Client: What surface of the target does the binder cover?

Consultant: A patch of helix, strand and loops on RsmD, a 16S rRNA (guanine(966)-N(2))-methyltransferase from a Rhodobiaceae bacterium. Every structure here is computed, and the effect of each replacement is inferred from a prediction, not measured.

Client: The target's sequence is: MRVVSGKYSGKRLYSPKGRKTRPTTDRVKETLFNLLENSIKINFKDQNILDIFAGSGALGIESLSRGANFCTFVDNSHIAHTNILKNINSLKIESRCELIKTDILGIPKFIKNTLRKIDIVFADPPYKKINLIVKAIKVLSSKGWLKEKVYLVVESAKKEKLQNIEGFDLLVSREVGDSSISIYLSQ

The starting minibinder, 63 residues long, is: MLRASAYGLGLPDPSFRAEGPFDRLDDDDRDWYRLRLMFRDDDGRERFVRYYVRRSELERERR

Backbone model:
Amino acid sequence: MRVVSGKYSGKRLYSPKGRKTRPTTDRVKETLFNLLENSIKINFKDQNILDIFAGSGALGIESLSRGANFCTFVDNSHIAHTNILKNINSLKIESRCELIKTDILGIPKFIKNTLRKIDIVFADPPYKKINLIVKAIKVLSSKGWLKEKVYLVVESAKKEKLQNIEGFDLLVSREVGDSSISIYLSQ
Amino acid sequence: MLRASAYGLGLPDPSFRAEGPFDRLDDDDRDWYRLRLMFRDDDGRERFVRYYVRRSELERERR
């Protein structure tokens, strides 16, 4: 997998091995970010990214390449953190990142002046469970992580397409191969 | 004071060193710690990334 566009365009990314659970492809990333920039009209500059279920960190890193201010990576797996660390070290972007090792439902409470409120949440869970995403966004909101206006970007299997999320409006939904991309905005 | 190594945290290799201070993230949330994962790049500069873990991850390395 490679960074598709921006400052790190063409750079290779380390990714989890041996799992065929519907990894994010370069084509899925290209479509997802085209929707964000050209359909939704997001400017990544000054935006703070939260990449939950981060895996290799591909979505958060792509955002940083396109000008995002900062990315917080959350994953429960030590393998994921290993890959994320290899990638951020290879790209020399440590100062624009932080990592939290936790199940997303156990994320710490937001701490003013230590953590960053989030403009965009990426959710690409390996288990394709709609209830986990809904629970995660509720926890993030109740623990103070989200700005008043926040985008939620969901990648899921086509068969498990997420439809409605309480407190969010669906802005766009697109199918790419076996994946579905849905982008929401907080009400 | 708690101490952690890259291997004890399951991190990629010894080029990443976990260095303190191991600050409690919040006085009311005693389970969370912030630490720095340090490494040295090609020109000898040290860089770090902030890494947040539960206290239980640190206690696994008390020996």
């Amino acid at each position: 997998m490679r960074v598709v566009s921006g400052k790190y365009s063409g750079k290779r990314l380390y990714s989890p091995k041996g799992r065929k659970t519907r990894p994010t492809t370069d084509r899925v990333k290209e479509t997802l970010f085209n929707l964000l920039e050209n359909s939704i009209k997001i400017n990544f500059k000054d935006q703070n990214i939260l990449d939950i279920f981060a895996g290799s960190g591909a979505l958060g890193i792509e955002s940083l390449s396109r000008g995002a201010n900062f990315c917080t990576f959350v994953d429960n797996s030590h393998i994921a953190h290993t890959n994320i660390l290899k990638n951020i070290n290879s790209l020399k972007i440590e100062s624009r990142c932080e990592l939290i090792k936790t199940d997303i439902l156990g994320i710490p409470k937001f701490i003013k002046n230590t953590l960053r409120k989030i403009d965009i949440v990426f959710a690409d869970p390996p288990y394709k469970k709609i209830n986990l995403i809904v629970k995660a966004i509720k926890v993030l909101s109740s623990k103070g992580w989200l700005k008043e206006k926040v985008y939620l970007v969901v990648e899921s299997a086509k068969k498990e397409k997420l439809q409605n999320i309480e407190g969010f409006d669906l802005l766009v939904s697109r199918e790419v191969g076996d994946s579905s991309i849905s982008i929401y905005l907080s009400q | 004071m708690l101490r952690a190594s890259a291997y004890g945290l399951g991190l990629p290799d010894p080029s990443f060193r976990a260095e303190g201070p191991f600050d409690r993230l919040d006085d009311d949330d005693r389970d969370w710690y912030r630490l720095r994962l340090m490494f040295r790049d090609d020109d000898g500069r040290e860089r770090f990334v902030r890494y947040y873990v539960r206290r239980s991850e640190l206690e696994r390395e008390r020996r």

How do they meet?

Consultant: In the model, the binder's third strand pairs with the target's strand at Leu99 and Lys101. Its other strands and an early loop cover the target helix bearing Thr82, Leu85 and Asn89, while another loop reaches the target's Pro108 and Ile111.

Client: Do G10M and W32Q, the first round's replacements, raise binding?

Consultant: They don't; predicted binding falls. The binder's loop residue 10 keeps its backbone hydrogen bond to the target's Thr82, but neighbouring Leu11 leaves the target's Leu85. On the second strand, Trp32 covered the target's Ile100, Thr102 and Pro108, whereas the smaller, polar glutamine reaches only Pro108. Either replacement could be responsible.

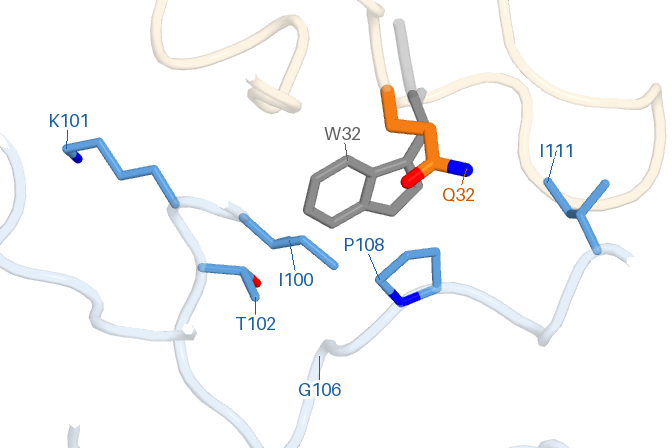
W32Q, with the old side chain gray, the new one orange, and target residues including Ile100, Thr102 and Pro108 blue. Each close-up shows one of several predicted models, with close polar atoms joined by dashes; only those that persist from model to model count as bonds in the text.

Client: Is D41E with V49L a favourable change?

Consultant: It is predicted to be neutral. Binder residue 41, on the second strand, only grazes the target's Lys92 either way. On the third strand, leucine keeps valine's contacts with the target's Glu94 and Leu99 and trades Cys97 for Ile88, so a slightly larger hydrophobic group seems to fit. The starting design remains the current lead.

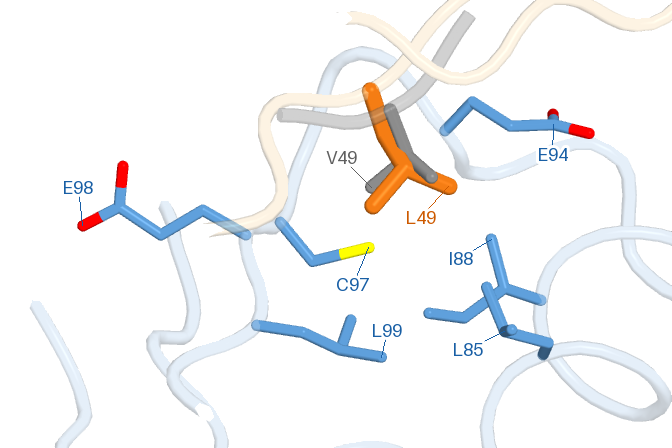
V49L among the target's Ile88, Glu94, Cys97 and Leu99.

Client: Is the variant with F39K and R47W better, worse or the same as the current lead?

Consultant: About the same, as modelled. On the binder's second strand, lysine gives up most of Phe39's packing against the target's Asn89 and Glu94. Tryptophan on the third strand takes over those partners and removes a positive charge near the target's Lys92. Losses and gains may cancel.

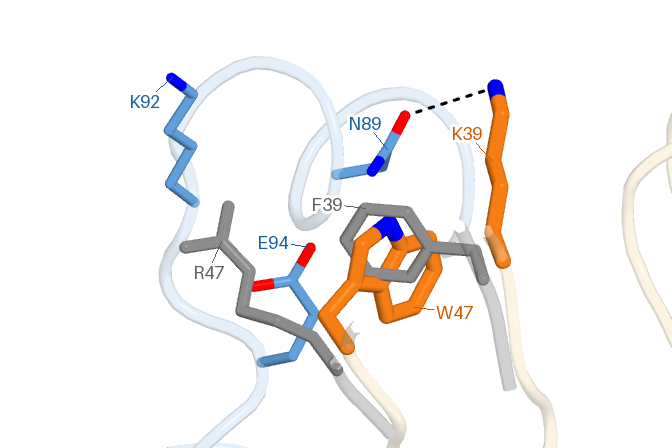
R47W and F39K beside the target's Asn89, Lys92 and Glu94.

Client: Could F39L cost the binder some of its grip?

Consultant: No, the predicted grip tightens, and this becomes the current lead. Leucine keeps the contacts with the target's Asn89 and Glu94 and adds Leu85. Nearby, the binder's Asp41 settles against the target's Lys92, and its Asp42 and Asp43 form salt bridges to that lysine. A branched side chain may sit against the helix more comfortably than the ring, letting the acidic turn approach.

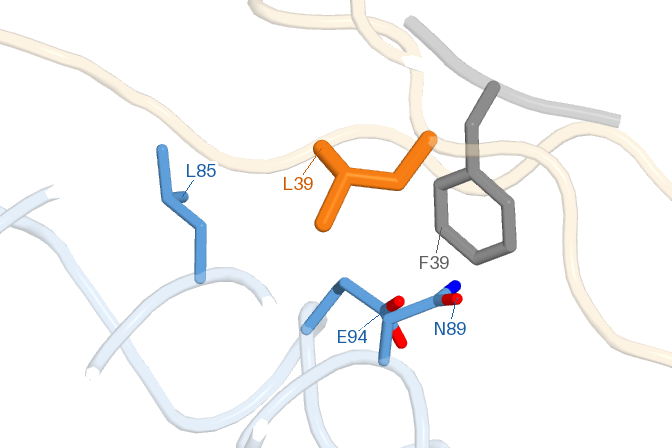
F39L with the target's Leu85, Asn89 and Glu94.

Client: Does Y51D raise binding?

Consultant: It doesn't; predicted binding drops sharply. The binder's Tyr51, on the third strand, lay against the target's His81 and Leu99. Aspartate hydrogen-bonds to the Leu99 backbone but offers no such cover, and it brings a negative charge against the target's Glu98. The whole binder shifts, with its Leu11 and Phe16 leaving the target's Leu85 and its Trp32 leaving Ile100. The ring probably anchors the arrangement.

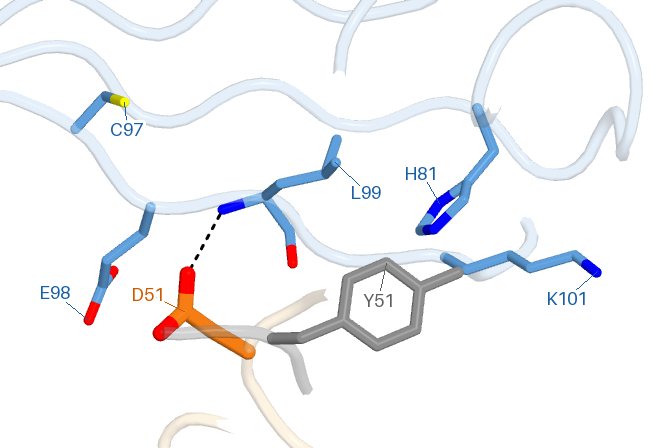
Y51D near the target's His81, Glu98, Leu99 and Lys101.

Client: Are F48L and R54K favourable?

Consultant: The prediction is neither favourable nor harmful. Both lie on the binder's third strand, where residue 48 hardly meets the target's Glu94 in either form. Lysine loses Arg54's hydrogen bond to the backbone of the target's Gly106, which suggests that bond is dispensable.

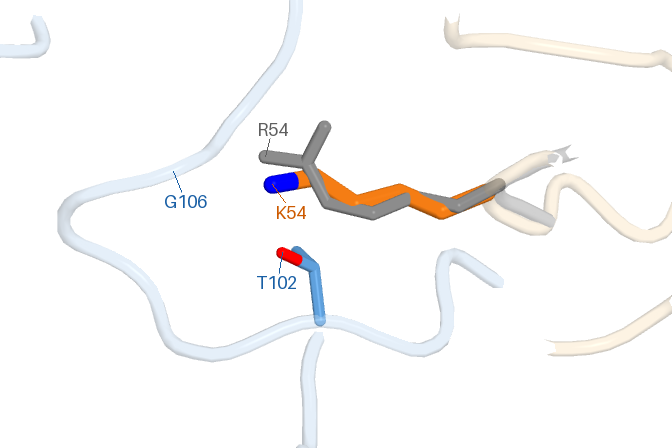
R54K near the target's Thr102 and Gly106.

Client: How does L37Y compare with the current lead?

Consultant: It is predicted to be worse. This second-strand residue rests on the target's Leu85 as either leucine or tyrosine. New hydrogen bonds to the target's His78 and His81 appear elsewhere, while the binder's Asp41 stops packing against Lys92. The contacts don't clearly explain the decline, though the larger ring may suit this spot less well.

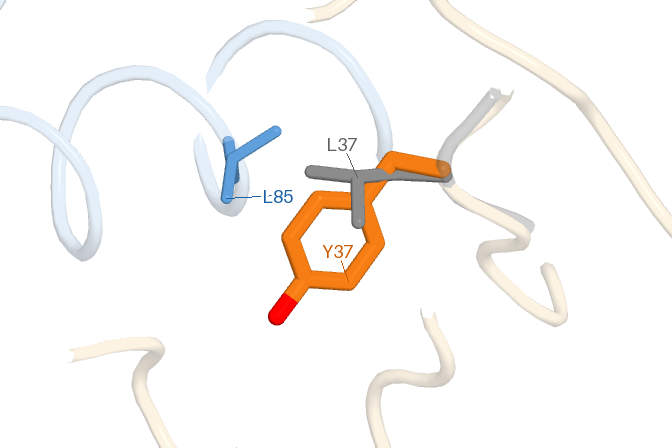
L37Y against the target's Leu85.

Client: Could P12L with R30P loosen the grip?

Consultant: No, the modelled grip tightens, and both pass into the current lead alongside F39L. Binder residue 12 just brushes the target's Thr82 before and after, and residue 30 has no lasting contact. Elsewhere, the binder's Arg40 gains a backbone hydrogen bond to the target's Asn89 and its Arg47 a salt bridge to Glu94, although Asp42 loses its bridge to Lys92. Both replacements are in loops, so moving a proline may help indirectly through shape. Neither can be credited alone.

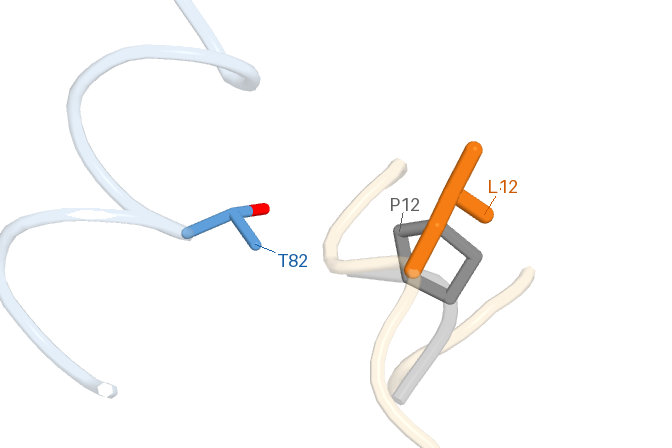
P12L beside the target's Thr82.

Client: Does D28E raise binding?

Consultant: It doesn't; predicted binding is flat. This binder loop position makes no persistent contact with the target, and the replacement only lengthens the side chain while keeping its charge.

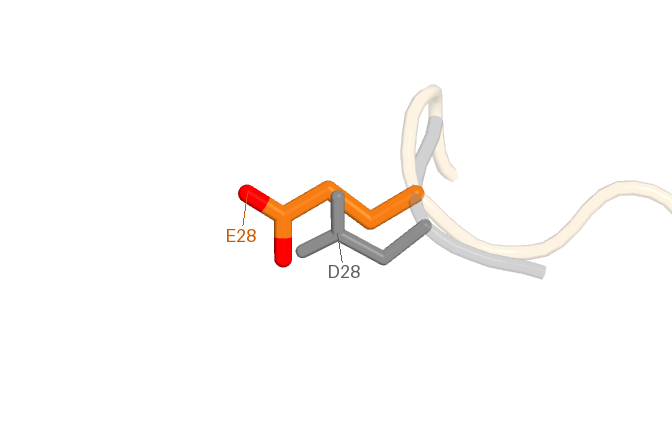
D28E, with no target residue close enough to be drawn.

Client: Is L12T with D43W a favourable change?

Consultant: It comes out neutral in the prediction. Threonine skims the target's Thr82 much as leucine did, so this binder loop doesn't seem to need leucine specifically. In another loop, tryptophan gives up Asp43's salt bridge to the target's Lys92 and finds no partner. The binder's Asp41 still pairs with that lysine, which may be enough.

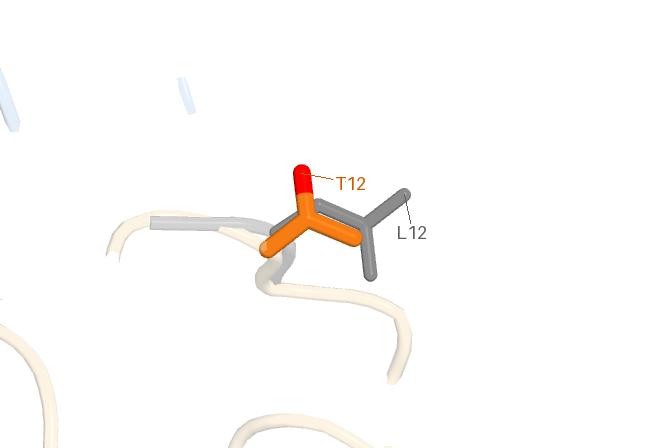
L12T, with no target residue near enough to appear.

Client: Is the R40K and D41E variant better, worse or the same?

Consultant: Worse, by the prediction. Both keep their charge, yet the binder's second strand loses two holds: the backbone hydrogen bond from residue 40 to the target's Asn89, and Asp41's packing and salt bridge with Lys92. D41E was tolerated alongside V49L, when residue 41 scarcely reached the lysine. Its length may matter now, but R40K could equally be the cause.

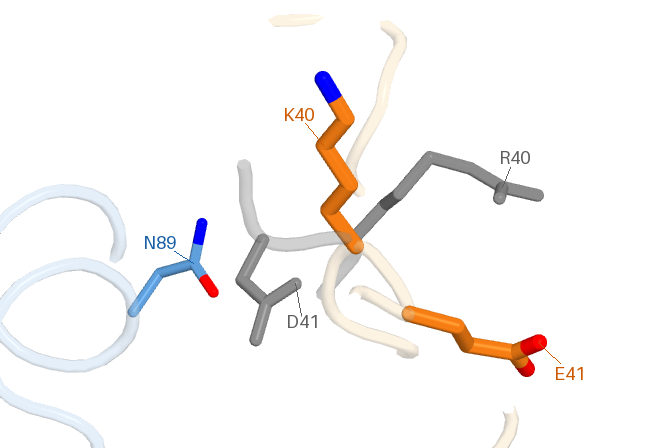
D41E and R40K near the target's Asn89, with the old binder laid onto the new pose.

Client: Could G10M by itself cost some grip?

Consultant: Yes, the predicted grip loosens. The binder's Gly10 made a backbone hydrogen bond to the target's Thr82, while methionine loses it here and only brushes His78 and Leu85. The binder's Leu11 also comes off the target's His81 and Leu85. Glycine's small size and flexibility probably let this loop lie close to the helix.

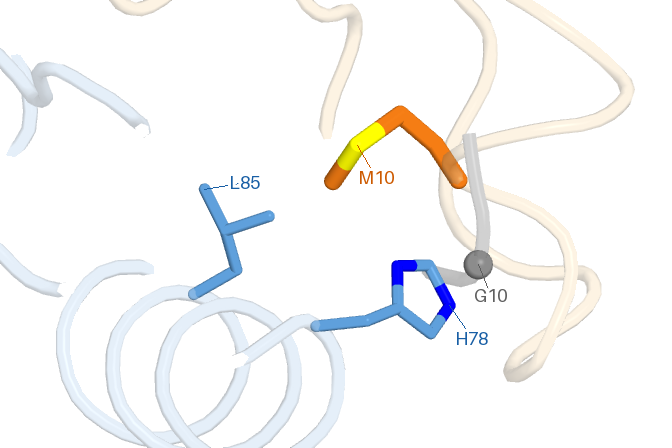
G10M near the target's His78 and Leu85, with the old binder laid onto the new pose.

Client: Do F16L and F48W raise binding?

Consultant: They don't; the computed binding is lower. On the binder's first strand, Phe16 spanned the target's Thr82, Leu85 and Lys86, and leucine falls short of Lys86. Residue 48 stays at the fringe of the target's Glu94. The lost reach is a plausible cause, though the bulkier tryptophan could contribute.

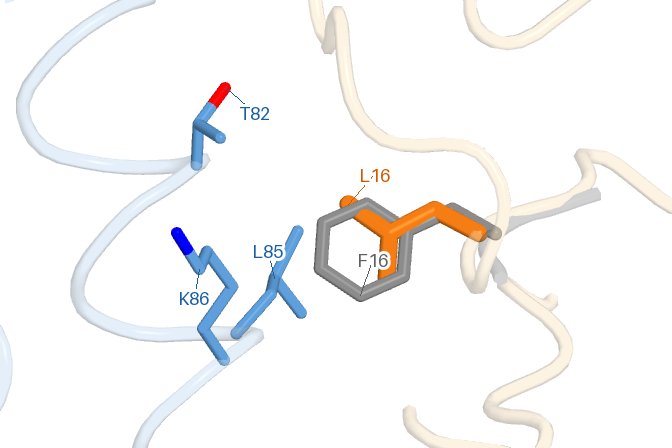
F16L with the target's Thr82, Leu85 and Lys86.

Client: Is A6V with D29N favourable?

Consultant: It is predicted to be neutral. Both are in binder loops, and residue 6 stays clear of the target. Unlike the aspartate, Asn29 rests against the target's Pro108 and Lys109 and hydrogen-bonds to the Lys109 backbone. Extra contacts at the rim need not mean a better design.

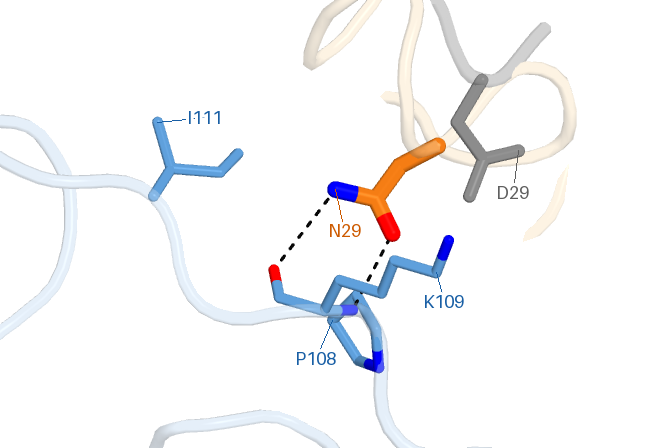
D29N beside the target's Pro108, Lys109 and Ile111.

Client: Where does V53T with L58I stand against the current lead?

Consultant: It is modelled as worse. Residue 53, on the binder's third strand, only grazes the target's Lys101 in both versions, and residue 58, in the binder's helix, has no stable contact. The binder's Glu57 does stop packing against Lys101. The replacements may disturb how the helix sits, but the contacts explain little.

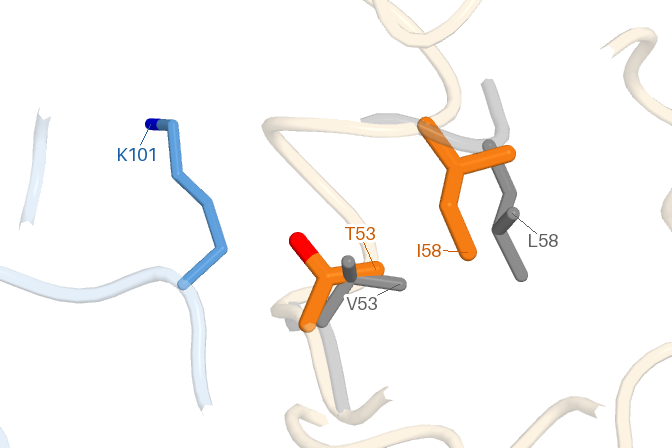
V53T and L58I with the target's Lys101.

Client: Could L25M and R50Q weaken the grip?

Consultant: Yes, the grip is expected to loosen. Methionine in the binder's loop keeps the target's Pro108 and Ile111 and adds Leu115, and Gln50 preserves the strand pairing with Leu99. The losses lie elsewhere: the binder's Arg40, Arg47 and Tyr52 give up their polar links to the target's Asn89, Glu94 and Glu98, respectively. These may outweigh the added packing, though which replacement causes them is unclear.

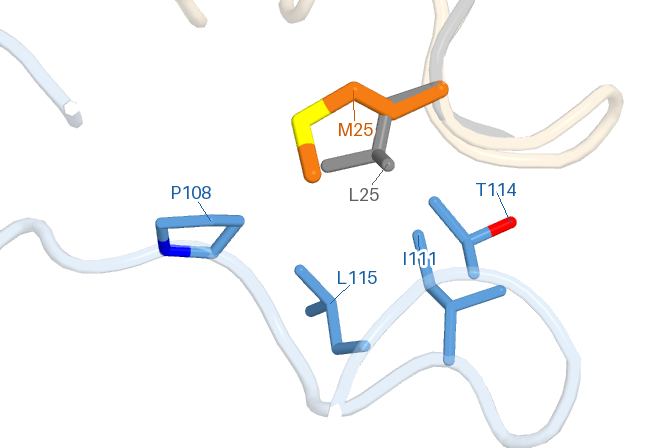
L25M among the target's Pro108, Ile111, Thr114 and Leu115.

Client: Does D26S raise binding?

Consultant: It doesn't; modelled binding stays about level. Serine in this binder loop still touches the target's Ile111 but loses aspartate's salt bridge to Lys109. A charge pair at the edge, probably open to water, seems to contribute little.

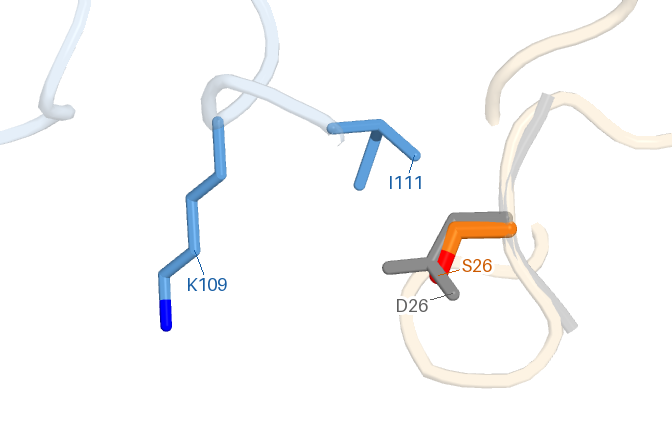
D26S near the target's Lys109 and Ile111.

Client: Is G10M with F16W a favourable change?

Consultant: No, it is predicted to be unfavourable. Tryptophan covers the same target residues as the binder's Phe16: Thr82, Leu85 and Lys86. Met10 has no lasting contact, and the binder's Leu11 again leaves the target's His81 and Leu85. That resembles G10M alone, so methionine is the likelier cause, and tryptophan doesn't rescue it.

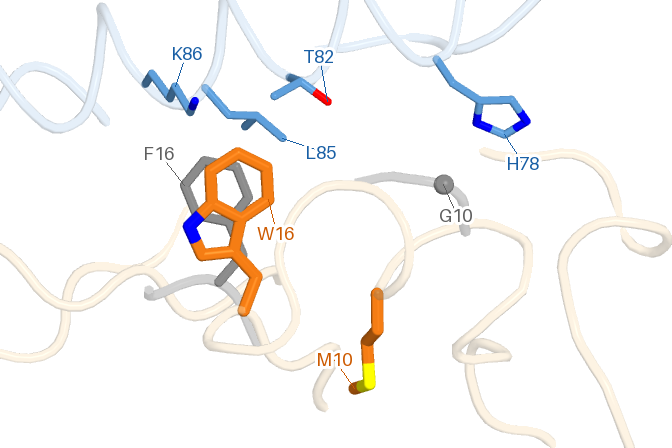
F16W and G10M with the target's His78, Thr82, Leu85 and Lys86.

Client: Which design is best overall?

Consultant: The one carrying P12L, R30P and F39L, which is predicted to bind far better than the start, with a confidently modelled interface. Its sequence is: MLRASAYGLGLLDPSFRAEGPFDRLDDDDPDWYRLRLMLRDDDGRERFVRYYVRRSELERERR

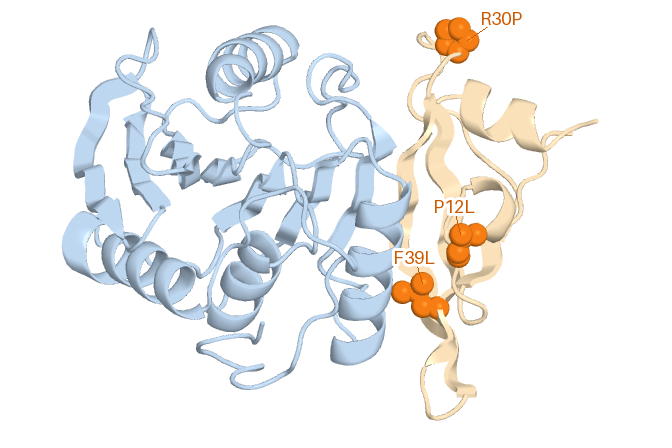
The whole final complex, with the target pale blue, the binder pale orange and the side chains that differ from the start as orange spheres.

Client: What does this target want from a binder?

Consultant: The predictions favour a strand that pairs with the target's Leu99 and Lys101, through the backbone of binder residues 50 and 52, with Tyr51 covering the target's His81 and Leu99. The binder's Val49, Tyr52 and Trp32 add packing along that strand, though none was replaced alone.

Around the target's Leu85, they favour hydrophobic side chains of suitable size: leucine at binder positions 11, 37 and 39, and probably an aromatic ring at 16. Glycine at 10 appears to keep that loop close. At the polar edge, the favoured arrangement has the binder's Arg40 backbone on the target's Asn89, its Asp41 on Lys92 and its Arg47 on Glu94. Leu12 and Pro30 help as a pair, although threonine also seems acceptable at 12.

The predictions argue most strongly against aspartate at binder position 51, and also against methionine at 10 and tyrosine at 37. Peripheral positions such as 26, 28, 43 and 54 look tolerant, but even conservative replacements away from the target, like V53T with L58I, can lower predicted binding.